Biochemist: The target is acyl carrier protein AcpXL from Pseudomonadota: MSTTFDKVAKIIADTSEIDIDTITPESHTIDDLGIDSLDFLDIVFAIDKEFGIKVPLEKWTQEVNDGKASTDDYFVMKNLCAKIDALVAAKTA

The starting minibinder is: SEVDEKIEEEARLFFRLAAADLLRIAFENGLREFRRKVKRELRRMVRELEEELAKLGDAKEKYRKLEEFKEKVNKFVEEEMKEGEKLAKEKRNQ

Structure prediction before any mutation:
Amino acid sequence: MSTTFDKVAKIIADTSEIDIDTITPESHTIDDLGIDSLDFLDIVFAIDKEFGIKVPLEKWTQEVNDGKASTDDYFVMKNLCAKIDALVAAKTA
Amino acid sequence: SEVDEKIEEEARLFFRLAAADLLRIAFENGLREFRRKVKRELRRMVRELEEELAKLGDAKEKYRKLEEFKEKVNKFVEEEMKEGEKLAKEKRNQ
Repeated sequence: MSTTFDKVAKIIADTSEIDIDTITPESHTIDDLGIDSLDFLDIVFAIDKEFGIKVPLEKWTQEVNDGKASTDDYFVMKNLCAKIDALVAAKTA
Repeated sequence: SEVDEKIEEEARLFFRLAAADLLRIAFENGLREFRRKVKRELRRMVRELEEELAKLGDAKEKYRKLEEFKEKVNKFVEEEMKEGEKLAKEKRNQ
């Protein structure tokens, strides 16, 4: 059983032609991996499908724009994976 | 500039949300070439906005350009949604 990180890293690599070996828990998906906002939408859609969830990207984006969160809180791999885990847990609760 | 950064951030927020349904339809239906075309065109529109902002000195004119950008994106998305739904239907019908 692969971890959330393993699954998300594979999605990113498959979607964005990024070498999966360069993706670490500390990688910033936009700043470090060079994923633009349109490519990130594809990744979110693939995550939604893989985990059976709906990532609330509008809410996350608004929180960053409002200064209530930093981009790191959502877009660094380890934090993104933690958010996905929380969404999965909330759905099955 | 601070005005330019604010406008670019607003454009990215608008852009991401305006195109989401179109790109989701293209993604979910495996419309790979259509998705690439749409992303290429949207990226071009952003580059054009950034170039226009660099030429302007007046904040009011810059915000006017932002509104023109939003209108262009909305029109493009509306037109491409029709094409995307047509292509998705054709793919389901084999």

Structural biologist: Every structure and binding effect here comes from a prediction, not a laboratory measurement.

Biochemist: The first swap is K39Y. Binder Lys39 touches target Leu38 and forms salt bridges with Asp39 and Asp42. Does tyrosine favour binding?

Structural biologist: It is predicted to disfavour binding strongly. No reliable bound arrangement emerges, plausibly because tyrosine cannot balance those two negative charges. The start remains the working design.

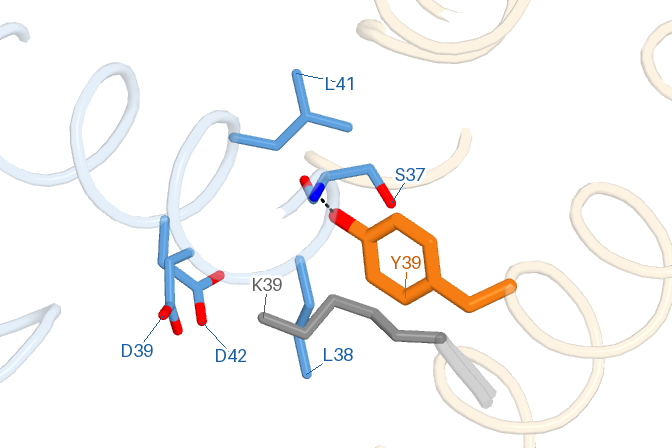
K39Y near target Leu38, Asp39 and Asp42, with the old side chain gray, the new one orange and target residues blue. Here and below, any dashes link polar atoms that lie close in one sampled model; only those that persist from model to model count as bonds in the text.

Biochemist: Binder Phe27 rests against target Phe45 and Ala46. How does F27M rank?

Structural biologist: Below the working design in the predictions. Its placement is uncertain, but flexible methionine may cover that patch less well than a ring.

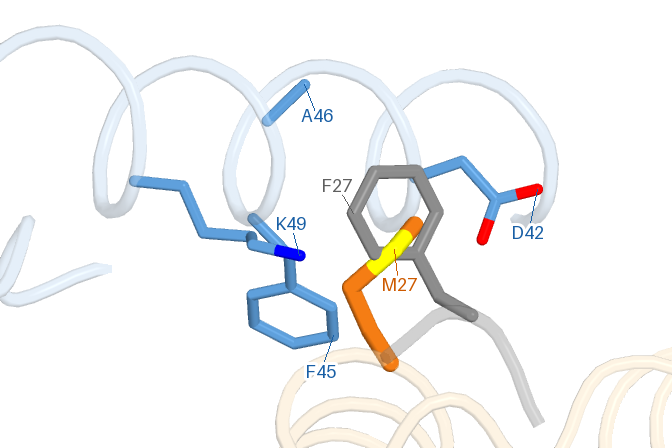
F27M beside target Phe45 and Ala46.

Biochemist: Binder Arg35 pairs with target Asp42. After R35W, how well does it bind?

Structural biologist: Far less well, by prediction, with no convincing complex. Losing the charge, adding a bulky ring, or both could be responsible.

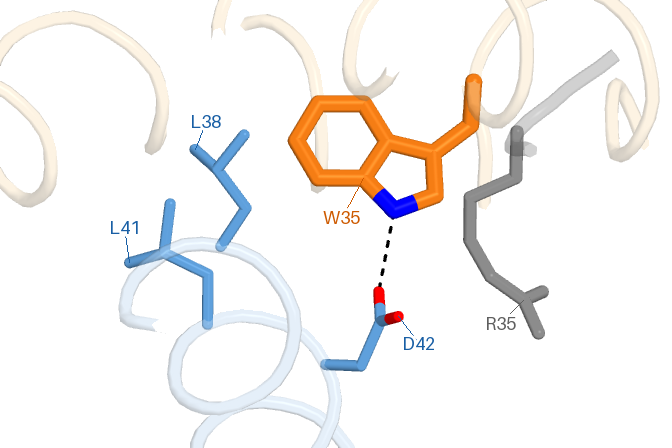
R35W near target Leu38, Leu41 and Asp42.

Biochemist: This round combines E9D, K39M and L42F. Binder Glu9 has no steady contact, Lys39 has its salt bridges, and Leu42 touches target Leu38. Does the hold change?

Structural biologist: The modelled hold is much weaker, and the geometry unreliable. I suspect the missing lysine charge, though the swaps aren't separated.

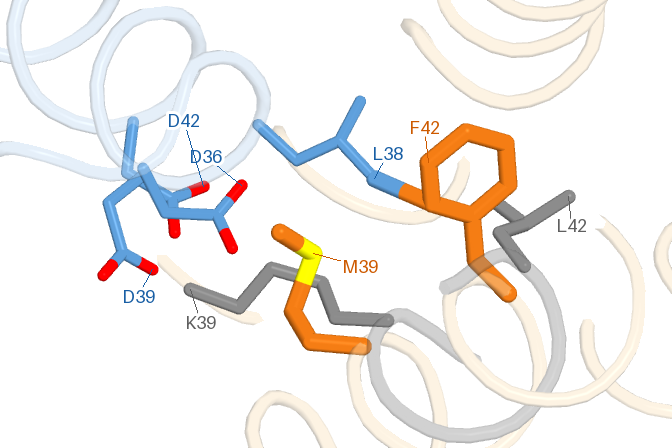
K39M and L42F near target Leu38, Asp39 and Asp42.

Biochemist: Could K39H, replacing that same bridging lysine, boost affinity?

Structural biologist: No, predicted affinity falls, with no dependable placement. Histidine is shorter and mostly neutral, probably a poor partner for two aspartates.

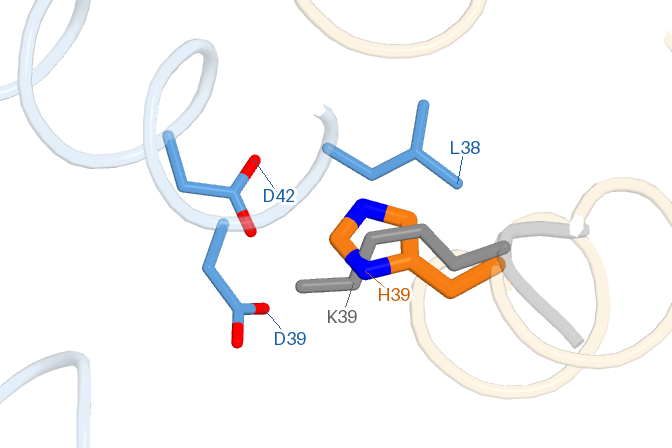
K39H beside target Leu38, Asp39 and Asp42.

Biochemist: F27Y adds a hydroxyl to the ring touching target Phe45 and Ala46. Does recognition improve?

Structural biologist: Yes, predicted recognition improves, and this becomes the working design. Tyr27 stays against target Phe45, while binder Arg12 gains a backbone hydrogen bond with target Ser37. The hydroxyl has no evident partner, so the cause is unclear.

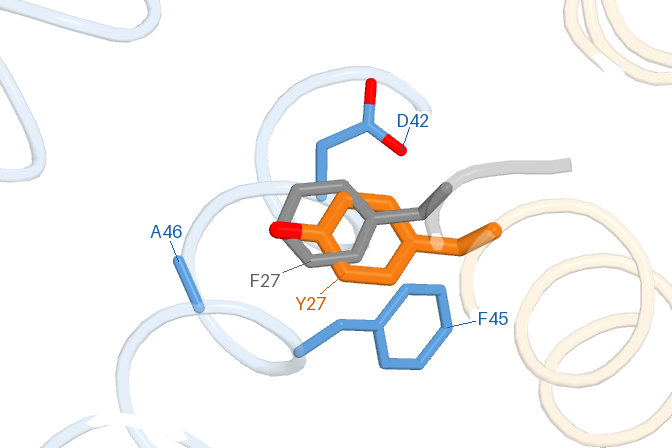
F27Y near target Asp42, Phe45 and Ala46.

Biochemist: Binder Arg16 now hydrogen-bonds to target Ser37 and lies against Phe40, Leu57 and Thr61. Does R16K favour binding?

Structural biologist: It disfavours binding in the model. Lysine touches target Ser37 and Leu41 but loses the hydrogen bond and the other contacts. Positive charge alone apparently isn't enough here.

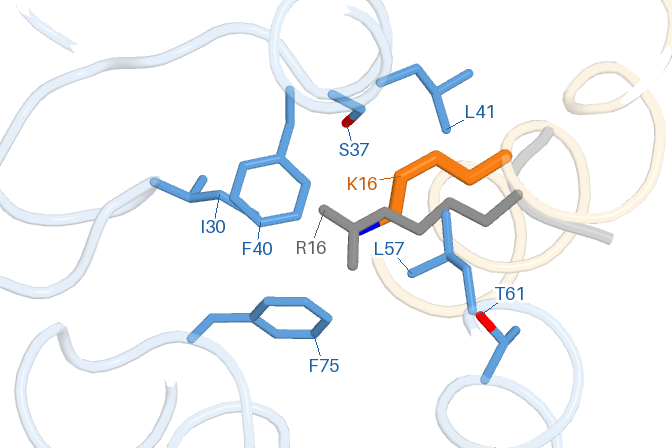
R16K among target Ser37, Phe40, Leu41 and Leu57.

Biochemist: And where does R16I rank, replacing the same arginine and its contacts?

Structural biologist: Above the working design in predicted binding, so it is kept. Ile16 meets target Ser37, Leu41, Leu57 and Phe75. This largely hydrophobic pocket probably prefers a nonpolar occupant to a charged one.

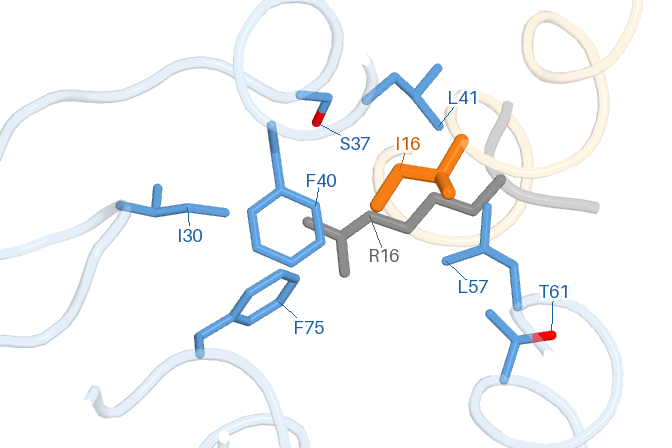
R16I among target Ser37, Leu41, Leu57 and Phe75.

Biochemist: Binder Tyr27 touches target Phe45, while binder Arg64 and Asn74 have no steady target partners. How is binding after Y27F, R64E and N74E?

Structural biologist: Computed to be weaker. Phe27 touches target Phe45 and Ala46, and neither glutamate engages. Undoing the tyrosine fits the earlier round, but extra negative charge could also hurt against an acidic surface.

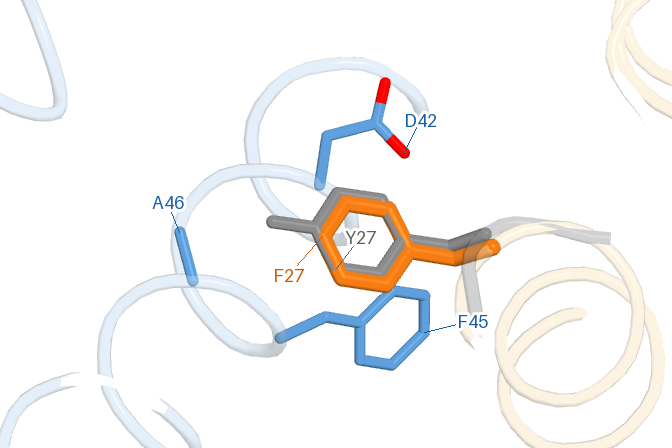
Y27F beside target Phe45 and Ala46.

Biochemist: Binder Leu23 contacts target Leu38 and Phe45. With L23P, does it hold on differently?

Structural biologist: Yes, it is predicted to lose much of its hold, with no trustworthy complex. Proline lacks the backbone hydrogen-bond donor a helix needs, and probably distorts the binder's first helix.

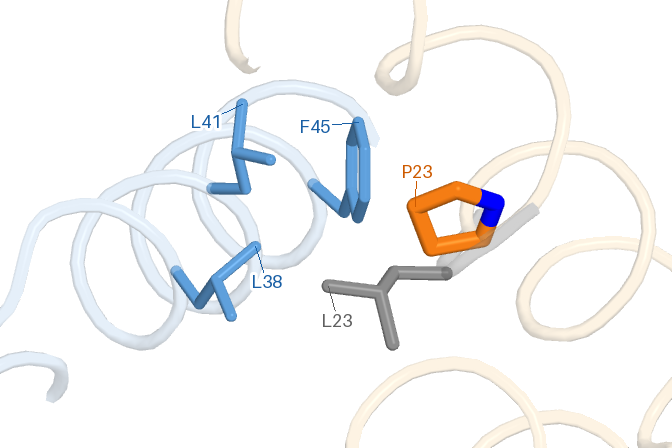
L23P near target Leu38, Leu41 and Phe45.

Biochemist: Binder Leu13 sits against target Thr61 and Val64. Could L13K strengthen binding?

Structural biologist: No, binding is expected to weaken. Lysine trades those contacts for a hydrogen bond to target Asn65, and binder Ile16 loses target Leu57. The bond seemingly can't repay the lost packing.

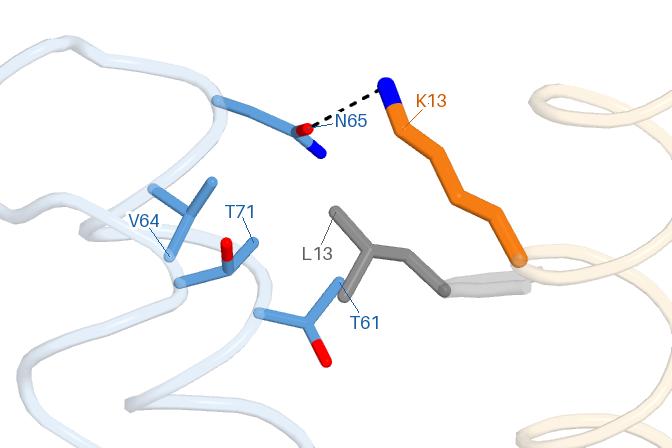
L13K near target Thr61, Val64 and Asn65.

Biochemist: Back at the leucine touching target Leu38 and Phe45, does L23Y improve recognition?

Structural biologist: No, predicted recognition worsens sharply. Tyrosine keeps both contacts, adds target Leu41 and hydrogen-bonds to Asp42, yet binder Ile16 loses target Leu41 and binder Arg43 loses target Leu38. Perhaps the larger ring unsettles the surrounding fit.

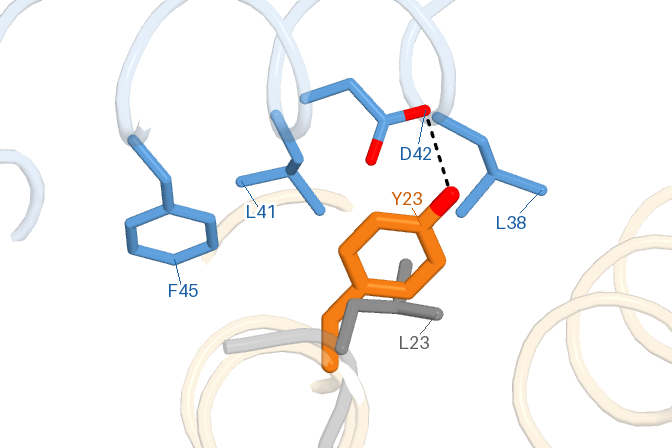
L23Y among target Leu38, Leu41, Asp42 and Phe45.

Biochemist: Binder Lys39 still touches target Leu38 and bridges Asp39 and Asp42. Is K39L favourable?

Structural biologist: It heavily disfavours modelled binding, and no clear arrangement emerges. A hydrocarbon side chain apparently cannot stand in for the salt bridges.

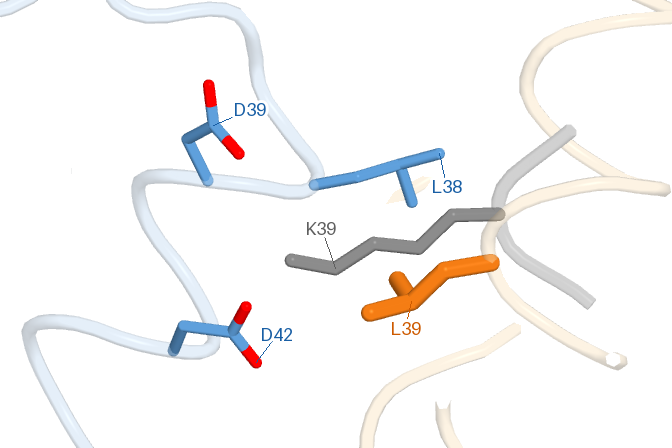
K39L beside target Leu38, Asp39 and Asp42.

Biochemist: Binder Phe15 leans on target Leu38. How does F15L rank?

Structural biologist: Higher in the predictions, making it the working design. Leu15 touches target Ser37 and Leu38. Binder Glu9 gains a hydrogen bond to target Thr71, and binder Arg12 engages target Ile30 and Ser37. The smaller side chain may let the helix settle better.

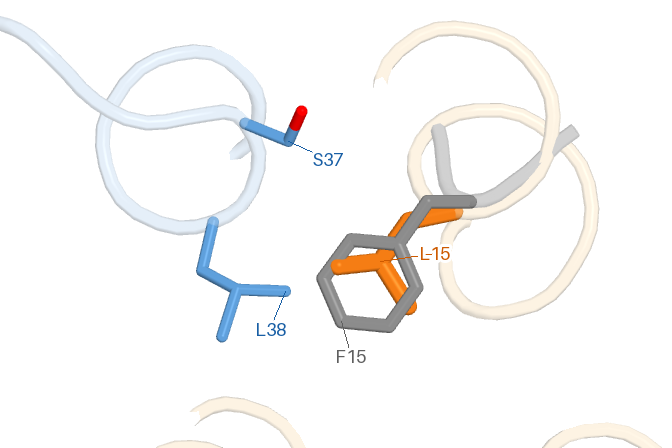
F15L beside target Ser37 and Leu38.

Biochemist: Next come I16V, Y27L and R35V. Binder Ile16 fills its pocket, Tyr27 touches target Phe45, and binder Arg35 only grazes target Asp42. How well does this bind?

Structural biologist: Much less well, the model suggests. Val16 keeps target Ser37 and Leu57 but loses Phe40, Leu41 and Phe75. Binder Leu27 retains target Phe45, and binder Val35 has no steady partner. An underfilled pocket is plausible, but any of the swaps could contribute.

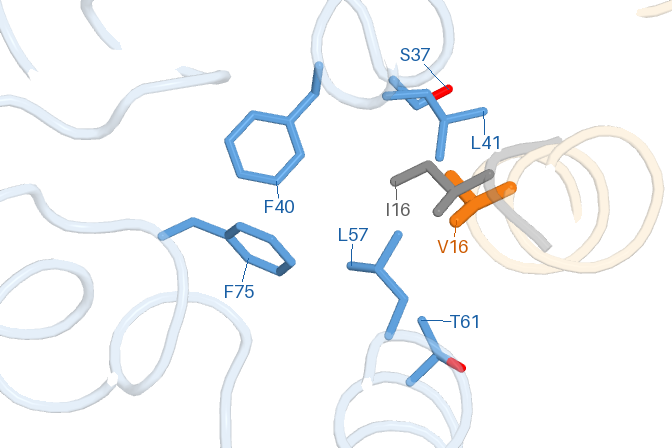
I16V among target Phe40, Leu41, Leu57 and Phe75.

Biochemist: Binder Leu15 touches target Ser37 and Leu38. Does L15V alter the hold?

Structural biologist: Yes, the predicted hold drops greatly. Valine keeps only target Leu38, and binder Arg12 loses target Ile30 and Ser37. Valine may be too short, and its branching near the backbone suits helices less well.

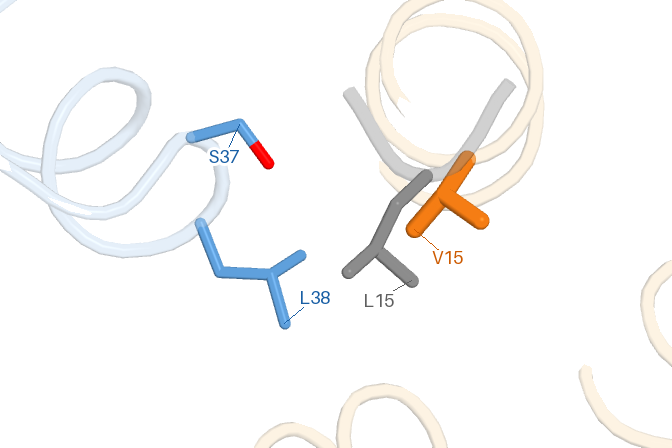
L15V beside target Ser37 and Leu38.

Biochemist: Could A11V, R12I and L17D boost affinity? Binder Ala11 has no steady contact. Binder Arg12 touches target Ile30 and has its backbone bond with Ser37, while binder Leu17 meets target Leu57, Glu58 and Thr61.

Structural biologist: Yes, predicted affinity rises, and all three are kept. Val11 has no steady partner, Ile12 touches target Ile30 and Phe75, and binder Asp17 hydrogen-bonds to target Thr61. The new packing and bond may both help, though neither is isolated.

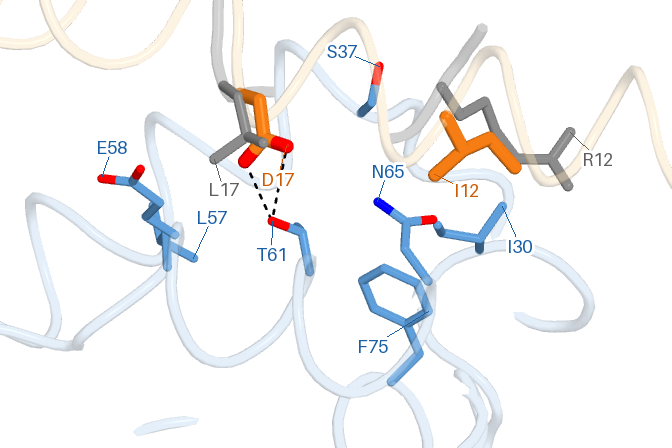
L17D and R12I near target Ile30, Thr61 and Phe75.

Biochemist: Binder Glu9 touches and hydrogen-bonds to target Thr71. Does E9Q improve recognition?

Structural biologist: No, predicted recognition is about level, so Glu9 stays. Glutamine keeps the contact without the bond, suggesting that bond matters little.

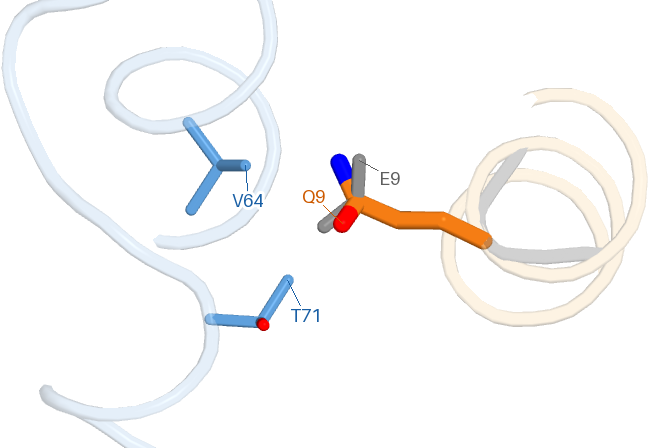
E9Q near target Val64 and Thr71.

Biochemist: Which design is best overall?

Structural biologist: The one carrying A11V, R12I, F15L, R16I, L17D and F27Y, predicted to bind far better than the start: SEVDEKIEEEVILFLIDAAADLLRIAYENGLREFRRKVKRELRRMVRELEEELAKLGDAKEKYRKLEEFKEKVNKFVEEEMKEGEKLAKEKRNQ

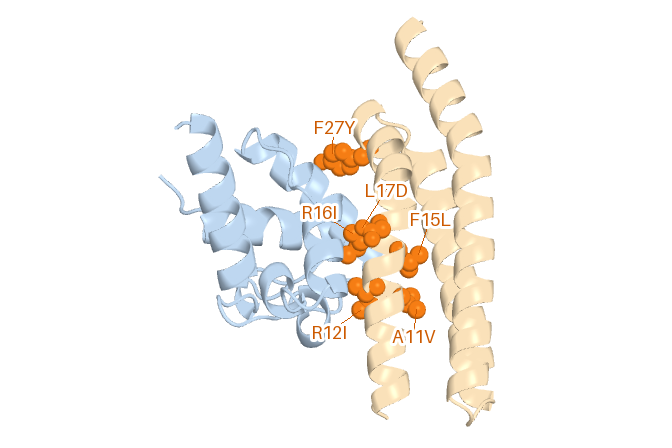
The final complex, with the target pale blue, the binder pale orange and side chains that differ from the start as orange spheres.

Biochemist: What does this target want from a binder?

Structural biologist: The predictions favour positive charge on the second helix and mostly nonpolar packing along the first. Binder Lys39 and Arg43 pair with the target's Asp36, Asp39 and Asp42 cluster, and join binder Leu42 around target Leu38. Binder Arg24 pairs with target Asp48.

Binder Ile12, Leu13 and Ile16 cover the target surface around Ile30, Phe40, Leu57, Val64 and Phe75. Leucine fares best among the residues tried at binder positions 15 and 23, and tyrosine at 27, against target Phe45. Binder Asp17 offers a hydrogen bond, though it and Ile12 are supported only in combination.

The predictions argue against replacing binder Lys39, or placing lysine at 13 or 16, valine at 15, proline or tyrosine at 23, or tryptophan at 35. Side chains that match the local size and charge appear to matter more than simply adding contacts.